Interviewer: This site mixes greasy residues with charged ones of both signs. How does a binder cover the grease without stranding a charge or placing it beside its like? The target is a SpoVT-AbrB domain-containing protein from Pseudoalteromonas, and the binder is an antibody Fv with a heavy chain (HC) and a light chain (LC), each numbered sequentially.
Target sequence: MFFKTTVWSSGKPNNITGAGFGIRIPKEIKENIFSEQWGHVLIKTNNHSFKVDITPGFWNKCNELRNPQIGLWLIENKLNHWKSGFPSEVGVEYLGSQDFKLTTI
Starting binder, HC then LC: VH: QVQLVQSGAEVKKPGASVKVSCKASGYTLTDYAISWVRQAPGQGIEWMGWIFANKGYTNYAQKVQGRVTMTTDRSTSTAYMDLRSLRSDDTAVYYCARDIYEETEDIIFLFIMDVWGQGTTVTVSS VL: DVVMTQSPLSLPVTLGQPASISCRSSQSLVFNPDLNLLNWFQQRPGQSPRRLIYKGSKRSSGVPDRFSGSGSGTDFTLKISRVEAEDVGFYYCMQDLATPSTFGGGTKVEIK

This is the structural model for those sequences.
């Protein structure tokens, strides 16, 4: 299973460290694939693997996975800049268990 | 009639490359994904990757990442799988399959291989 | 990777009798309550695989109604209500929820 989504950024993201970046999780993926028992997910790229913590805010407020390592991957792929109103798109593969892979699209 | 017709058998030496073609007919290639799988002699079926023919999105299995390139040619309605740096354990029958994908609000893509090519035998031996 | 386990590995059958093949996955294949991402394929001797069942229980176009898929979650079954001579070959389940898509080891159906 593959899904596409958009990049999230804070008001002042750091385009060197990756701080203030994330990806949105579509409602249907959150409801059907994610579990409230998960404390984290494992995010993979072609070159790296890292944990992203899932906070109560993910379930109660916002559908974003936020992590500086996501930000670094976005910077590496030139996805950290976009026209206002047209955020960069990313692909995500579900790998089973709590594991996901980020891909460029 | 929906059909996938693959290129003929190939015999290769270790370190060479092979490019298998998969010509689609009876449907519009760019409306579907193409998956590539292989079946080694006496073994099960192994997924290699897929390509969306319309947008060129690809995803490759980790085992072949860096050695495989999947492409399409819209003008000939043909998909290609190029496997490089061949090893003896790449000996297999290679299949292309049309993947029906279901878009949930144009966001989620599900793949269920509904039509298969006839297979292309690739033999890698010294 | 999601592990797909089929049983039996070999299934000798009598013509006209029912046959049943089991498939178990290492994790649930439920995407939503009504959708299981489990497929069944038939590979006749010397032929490419042919999809029989998709989404757990839906029969592909042109597949005889003697073939049916059932099950949910981690346990799935392919049934042939009355085996015919043309049903000889290998049968594979495949999950499509998690990447990579993974296949069961296959079940050889042969006539007694």
């Amino acid at each position: 299973m593959f899904f596409k989504t958009t990049v999230w950024s804070s008001g002042k993201p750091n385009n060197i460290t990756g701080a203030g970046f994330g990806i949105r999780i579509p409602k249907e993926i959150k409801e059907n694939i994610f579990s409230e028992q998960w404390g984290h997910v494992l995010i993979k790229t072609n070159n790296h693997s890292f944990k992203v913590d899932i906070t109560p805010g993910f379930w109660n407020k916002c559908n974003e996975l936020r992590n500086p390592q996501i930000g670094l991957w976005l910077i590496e792929n030139k996805l950290n800049h976009w026209k206002s109103g047209f955020p960069s798109e990313v692909g995500v593969e579900y790998l089973g268990s709590q594991d996901f892979k980020l891909t460029t699209i | 009639q929906v059909q996938l017709v693959q290129s003929g058998a190939e015999v290769k030496k270790p370190g060479a490359s092979v490019k298998v073609s998969c010509k689609a007919s009876g449907y519009t290639l760019t409306d579907y994904a193409i998956s590539w799988v292989r079946q080694a002699p006496g073994q099960g079926i192994e997924w290699m990757g897929w390509i969306f023919a319309n947008k060129g999105y690809t995803n490759y299995a980790q085992k072949v990442q860096g050695r495989v390139t999947m492409t399409t040619d819209r003008s000939t309605s043909t998909a290609y799988m190029d496997l490089r740096s061949l090893r003896s354990d790449d000996t297999a029958v290679y299949y292309c399959a049309r993947d029906i994908y279901e878009e949930t609000e144009d966001i989620i893509f599900l793949f269920i291989m509904d039509v298969w090519g006839q297979g292309t035998t690739v033999t890698v031996s010294s | 990777d999601v592990v797909m386990t089929q049983s039996p590995l070999s299934l000798p059958v009598t013509l006209g009798q029912p046959a049943s093949i089991s498939c178990r996955s290492s994790q649930s294949l439920v995407f939503n309550p009504d959708l299981n991402l489990l497929n069944w394929f038939q590979q006749r001797p010397g032929q490419s695989p042919r999809r029989l069942i998709y989404k757990g229980s839906k029969r592909s176009s042109g597949v005889p109604d003697r073939f049916s898929g059932s099950g949910s979650g981690t346990d799935f079954t392919l049934k042939i209500s009355r085996v015919e001579a043309e049903d000889v070959g290998f049968y594979y389940c495949m999950q499509d929820l998690a990447t990579p898509s993974t296949f069961g080891g296959g079940t050889k159906v042969e006539i007694k």

Designer: On the target, Met1, Phe2, Ile29 and Ile33 offer hydrophobic surface, while Lys4, Glu28 and Glu93 bring charge. In the starting model, HC Trp50 and Tyr57 pack on Phe2, and HC Ile108 covers Met1, Glu28 and Ile29. LC Phe31 sits over Met1, Glu28, Ile29 and Ile33. LC Gln27 hydrogen-bonds to Tyr94, and HC Asn59 and LC Thr99 both hydrogen-bond to Glu93. All of this, structures and binding effects alike, is computed rather than measured, and may be wrong.

Interviewer: Take the first variant: HC Leu110Gly in the third heavy loop, with LC Asp96Lys, Ala98Ser and Thr99Val in the third light loop. How does it fare?

Designer: It scores far below the starting design, which remains the current lead. HC Leu110 packs on target Met1, and Gly110 has no steady contact. LC Val99 still packs on Glu93 but loses the hydrogen bond Thr99 makes there. LC Lys96 keeps its backbone bond with Met1, and Ser98 still packs on Tyr94 and Leu95. Losing a greasy contact and a polar one probably hurts, though the changes can't be separated.

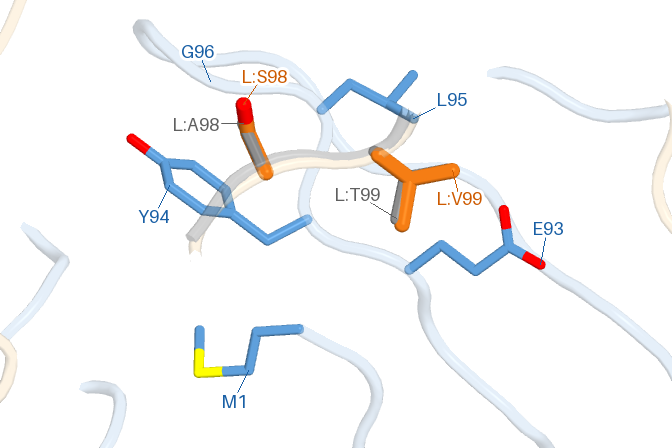
LC Thr99Val and Ala98Ser, drawn with target residues Met1, Glu93, Tyr94, Leu95 and Gly96; the old side chain is gray, the new one orange and the target blue. Throughout, dashed lines are the polar contacts of just the one model drawn; a bond that most other predictions lack is treated as absent in the text.

Interviewer: Next, HC Tyr57His in the second heavy loop, HC Asp106Asn in the third, and LC Phe31Tyr in the first light loop. What happens?

Designer: This variant lands far below the current lead, which stays. Before the change, HC Tyr57 packs on Phe2 and Ile105, HC Asp106 only grazes Lys4, and LC Phe31 fills its hydrophobic patch. Afterwards the model offers no placement worth trusting, so the contacts can't say which change matters.

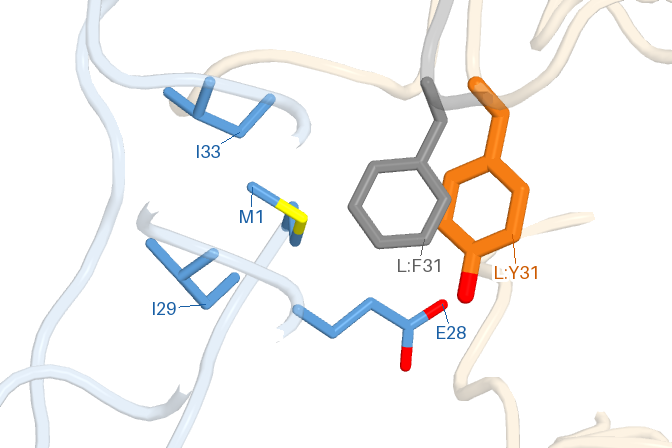
LC Phe31Tyr laid onto the earlier design's pose, near target residues Met1, Glu28, Ile29 and Ile33.

Interviewer: And HC Tyr57His with HC Ile108Tyr and LC Asn32Ser?

Designer: That one scores below the current lead, so nothing carries forward. HC His57 swaps packing on Phe2 and Ile105 for a hydrogen bond to Thr103 and packing there. HC Tyr108 gains a backbone hydrogen bond with Phe2 and packs on it, but leaves Met1, Glu28 and Ile29. LC Ser32, like Asn32, makes only slight contact. Elsewhere, HC Trp50 loses Phe2, Ile107 loses Pro26 and Leu110 loses Met1. The likely cost is lost hydrophobic packing.

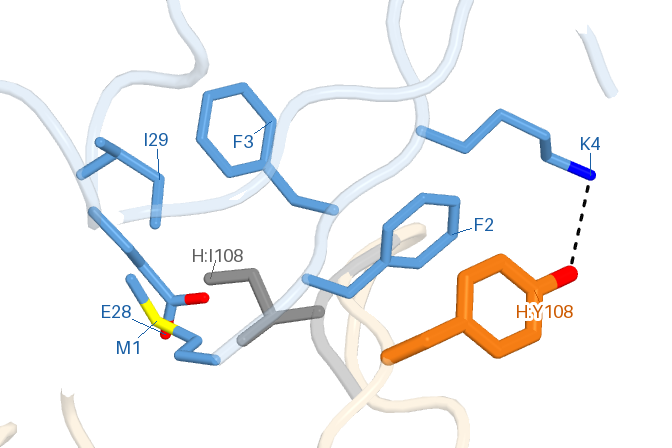
HC Ile108Tyr, with target residues Met1, Phe2, Phe3, Lys4, Glu28 and Ile29.

Interviewer: What about HC Trp50Ala and Phe52Ser in the second heavy loop, HC Ile107His in the third, and LC Leu97Asp?

Designer: Its score is far below the current lead, which is unchanged. In the lead, HC Trp50 packs on Phe2, HC Ile107 on Pro26 and LC Leu97 on Tyr94, while HC Phe52 has no steady contact. The variant has no reliable modelled pose. Together the changes replace hydrophobic bulk with small or polar groups, which plausibly suits this greasy surface poorly.

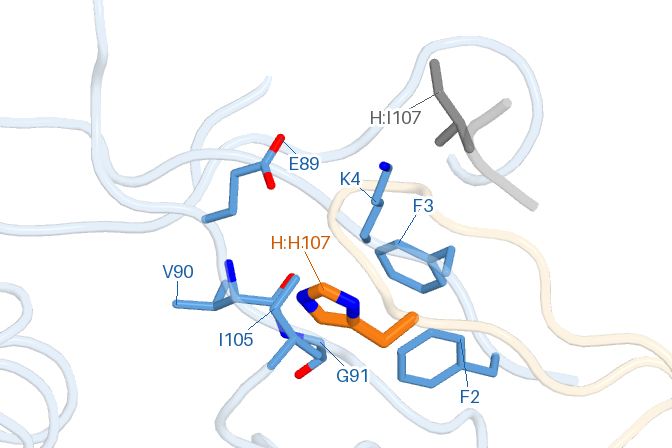
HC Ile107His laid onto the earlier design's pose, with target residues Phe2, Phe3, Lys4, Glu89, Val90, Gly91 and Ile105.

Interviewer: Now a set of modest swaps: HC Ile107Leu, LC Gln27Glu, LC Phe31Val and LC Ala98Thr.

Designer: Modest or not, they score far below the current lead, and it stays. LC Gln27 starts with hydrogen bonds to Tyr94 and to the backbone of Ser97, and LC Phe31 with broad packing. No dependable pose shows what replaces them. Valine is smaller than phenylalanine and may fill the patch less well, but that is only one candidate among four.

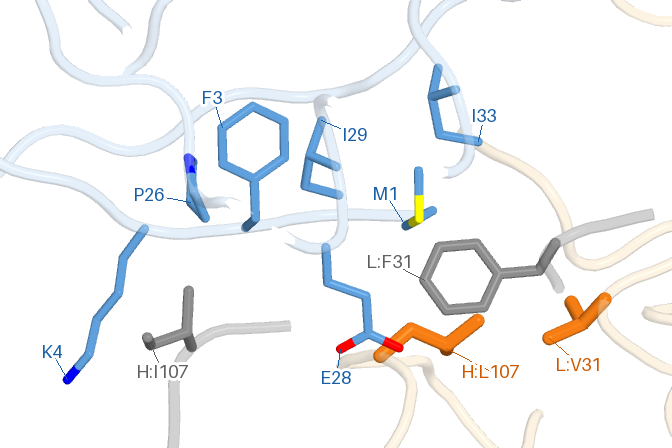
LC Phe31Val and HC Ile107Leu laid onto the earlier design's pose, near target residues Met1, Phe3, Lys4, Pro26, Glu28, Ile29 and Ile33.

Interviewer: Then HC Thr104Arg, Asp106Asn and Ile112Gly, all in the third heavy loop?

Designer: This variant scores above the current lead and replaces it, so all three changes carry forward. HC Asn106 now makes a backbone hydrogen bond with Lys4 and packs on it. HC Ile107 gives up its own backbone bond with Lys4 and its packing on Pro26, but reaches Met1 and Phe3. There are costs: HC Trp50 loses Phe2, and HC Glu105 comes near Glu28, a like charge. HC Arg104 has the right charge for Glu28 yet hardly meets it here, and Gly112 touches nothing. The contacts are mixed and don't fully explain the gain.

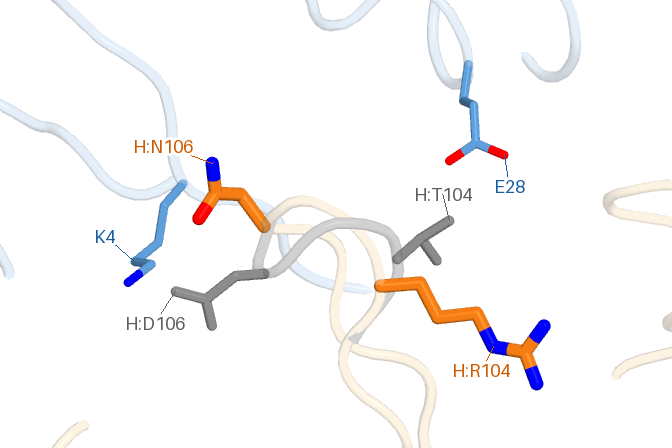
HC Asp106Asn and Thr104Arg, with target residues Lys4 and Glu28.

Interviewer: From that lead, consider HC Asn106Pro, Ile107Val and Ile108Leu, plus LC Gln27His.

Designer: The result is far below the current lead, which holds. HC Pro106 keeps a backbone hydrogen bond with Lys4, but HC Val107 packs only on Ile29, where Ile107 also covers Met1, Phe3 and Glu28. HC Leu108 keeps its backbone bond with Phe2 but not the packing. LC His27 loses the hydrogen bonds of Gln27 and merely grazes Ser97. Thinner packing and fewer polar contacts together probably account for the drop.

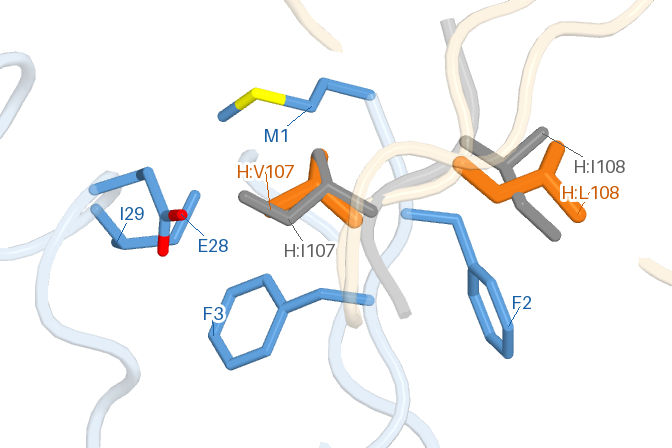
HC Ile107Val and Ile108Leu, with target residues Met1, Phe2, Phe3, Glu28 and Ile29.

Interviewer: How about HC Glu105Ser, HC Ile108Leu and LC Phe31His?

Designer: It scores below the current lead, so the lead stays. HC Ser105 removes the like charge near Glu28, and HC Leu108 keeps both the backbone bond and the packing on Phe2. LC His31 gains a hydrogen bond to Glu28 and still packs on Met1, Asn32 and Ile33, but no longer on Ile29. Histidine's greater polarity may suit this partly greasy patch less well than phenylalanine, though the contacts alone don't settle it.

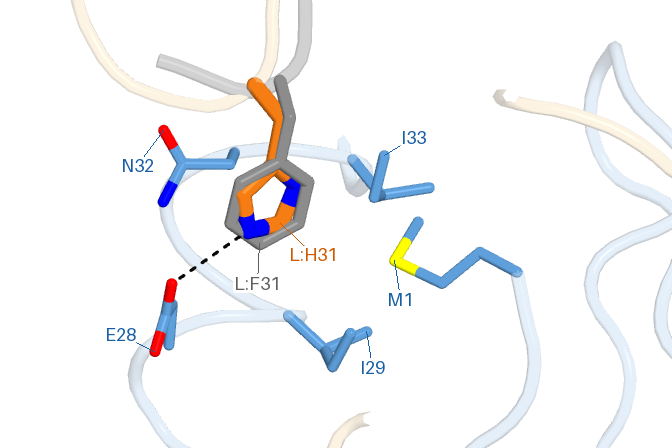
LC Phe31His, with target residues Met1, Glu28, Ile29, Asn32 and Ile33.

Interviewer: And HC Tyr57Met, Asn59Gly, Asn106Tyr and Ile108Tyr together?

Designer: This variant scores about level with the current lead, and the lead is kept. HC Met57 adds packing on Phe2 to that on Ile105, and HC Trp50 regains Phe2. HC Tyr106 keeps the contacts of Asn106 with Lys4, while HC Tyr108 holds Phe2 and adds Lys4. Against that, HC Gly59 loses the hydrogen bond to Glu93, and LC Thr99 loses its own bond there. Added packing may be offsetting lost polar contacts.

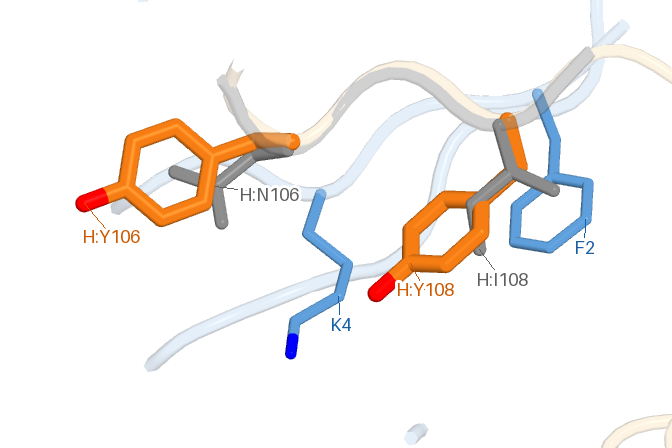
HC Ile108Tyr and Asn106Tyr, with target residues Phe2 and Lys4.

Interviewer: Next come HC Asn59Asp, Asn106Arg and Phe109Ser.

Designer: They score far below the current lead, which remains in place. HC Asn59 bonds to Glu93, HC Asn106 sits on Lys4 and HC Phe109 packs on Met1. The variant's pose is too uncertain to read. Still, aspartate near Glu93 and arginine near Lys4 would each bring like charges together, a plausible source of trouble.

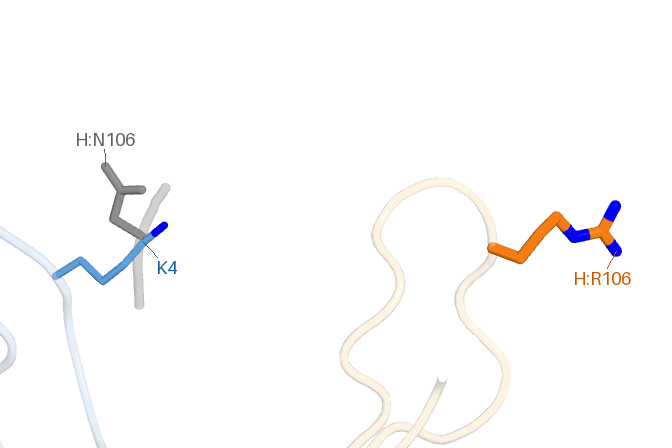
HC Asn106Arg laid onto the earlier design's pose, near target residue Lys4.

Interviewer: What do HC Lys55Ile, Tyr57His and Ile108Tyr do alongside LC Phe31Tyr?

Designer: They score above the current lead and become the new one, with all four carried forward. LC Tyr31 hydrogen-bonds to Glu28 and still packs on Glu28, Ile29, Asn32 and Ile33, though it leaves Met1. HC Tyr108 keeps Phe2 and adds Lys4, and HC Trp50 again packs on Phe2. HC Ile55 makes no steady contact but removes a positive charge near Lys4. HC His57 only brushes Thr103 and Thr104. An aromatic ring with a polar group seems to suit the mixed surface at LC 31, but this set doesn't isolate it.

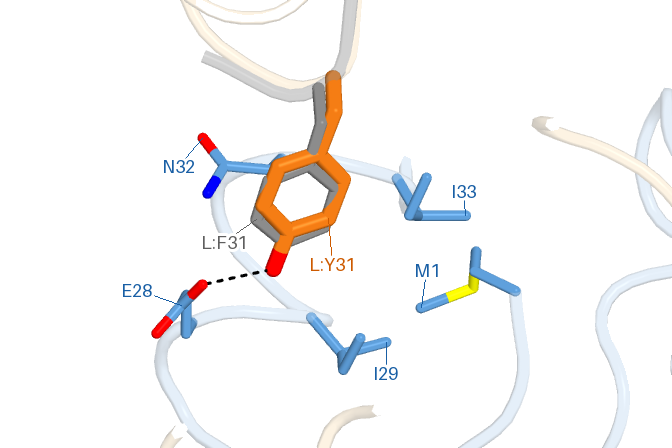
LC Phe31Tyr, with target residues Met1, Glu28, Ile29, Asn32 and Ile33.

Interviewer: Starting from there, what about HC Phe109Leu with LC Tyr31Ser and LC Leu97Pro?

Designer: The score falls far below the current lead, which stays. HC Leu109 still packs on Met1. LC Ser31 hydrogen-bonds with the target's Asn32 but gives up Glu28, Ile29 and Ile33. LC Pro97 keeps its backbone bond with Met1 and loses its packing on Tyr94. The lost light-chain packing is the likeliest reason, without saying which position weighs more.

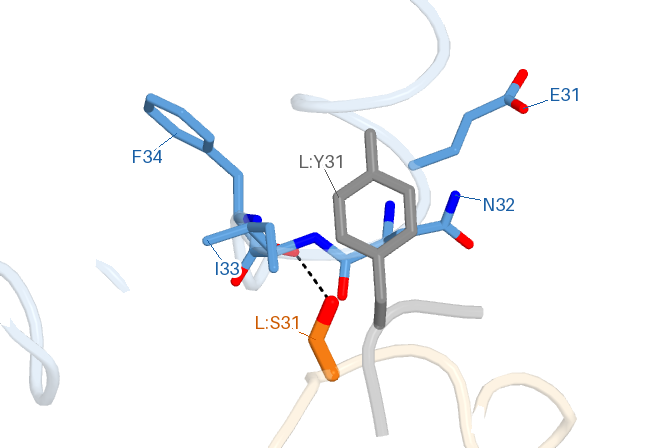
LC Tyr31Ser, with target residues Glu31, Asn32, Ile33 and Phe34.

Interviewer: Then HC His57Ser, HC Tyr108Trp, LC Tyr31Asn and LC Asp96Trp?

Designer: Again the variant scores far below the current lead, and no change is kept. HC Trp108 holds the same contacts with Phe2 and Lys4 as Tyr108, and LC Trp96 keeps the backbone bond with Met1. HC Ser57 touches nothing steadily. The clearest loss is at LC Asn31, which has none of Tyr31's contacts. That may be much of the story, but the bulky tryptophans could contribute too.

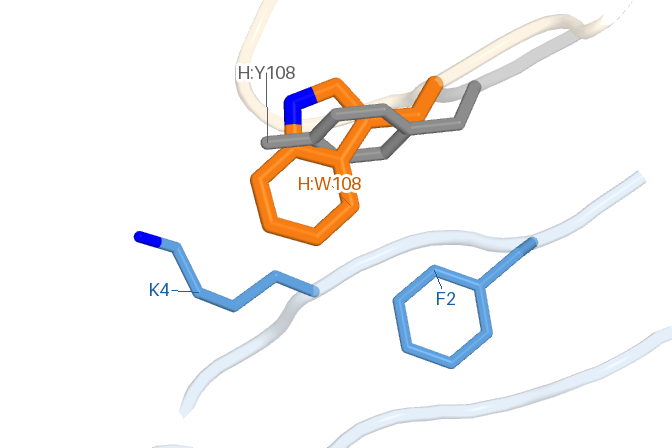
HC Tyr108Trp, with target residues Phe2 and Lys4.

Interviewer: And HC Ile34Met, Asp99Ala and Phe109Leu with LC Leu35Asn?

Designer: This variant scores above the current lead and takes its place, with all four changes kept. Only HC Leu109 touches the target, packing on Met1 as Phe109 does. The other three positions have no steady contact before or after, and LC Thr99 even loses its packing on Leu95. The contacts don't explain the improvement.

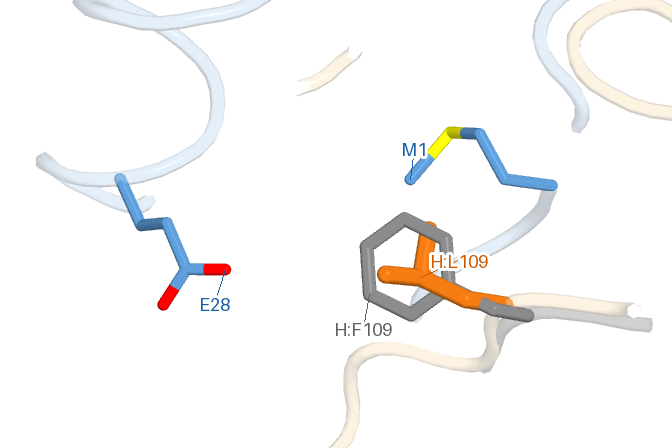
HC Phe109Leu, with target residues Met1 and Glu28.

Interviewer: Where does that leave the design?

Designer: That last variant is the best overall, and it scores far above the starting design. In its final model, HC Arg104 forms a salt bridge with Glu28.
Final binder, HC then LC: VH: QVQLVQSGAEVKKPGASVKVSCKASGYTLTDYAMSWVRQAPGQGIEWMGWIFANIGHTNYAQKVQGRVTMTTDRSTSTAYMDLRSLRSDDTAVYYCARAIYEERENIYLLFGMDVWGQGTTVTVSS VL: DVVMTQSPLSLPVTLGQPASISCRSSQSLVYNPDNNLLNWFQQRPGQSPRRLIYKGSKRSSGVPDRFSGSGSGTDFTLKISRVEAEDVGFYYCMQDLATPSTFGGGTKVEIK

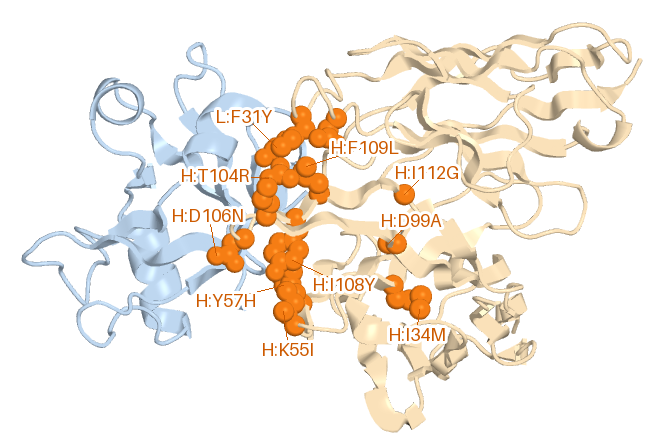
The whole final complex, target pale blue and binder pale orange, with side chains that differ from the start as orange spheres.

Interviewer: So what does this target want from a binder?

Designer: The predictions favor hydrophobic and aromatic side chains over the greasy surface: HC Trp50 and Tyr108 on Phe2, HC Ile107 on Phe3 and Ile29, HC Leu109 on Met1, and LC Leu97 on Tyr94. HC 108 tolerates some variety, since tyrosine appears in variants below, level with and above the lead.

At LC 31, a large aromatic that can also hydrogen-bond to Glu28 looks best. Tyrosine there appears in one poor variant as well as a better one, while valine, histidine, serine and asparagine appear only in weaker sets.

Polar side chains suit the edges: LC Gln27 for Tyr94 and Ser97, and HC Asn59 and LC Thr99 for Glu93. HC Asn106 meets Lys4 partly through its backbone, and HC Arg104 offers Glu28 an opposite charge.

The things to avoid are small or polar replacements in the greasy contacts, acids near Glu93 and extra positive charge near Lys4. Because every variant combines several changes, these are leanings to test one at a time.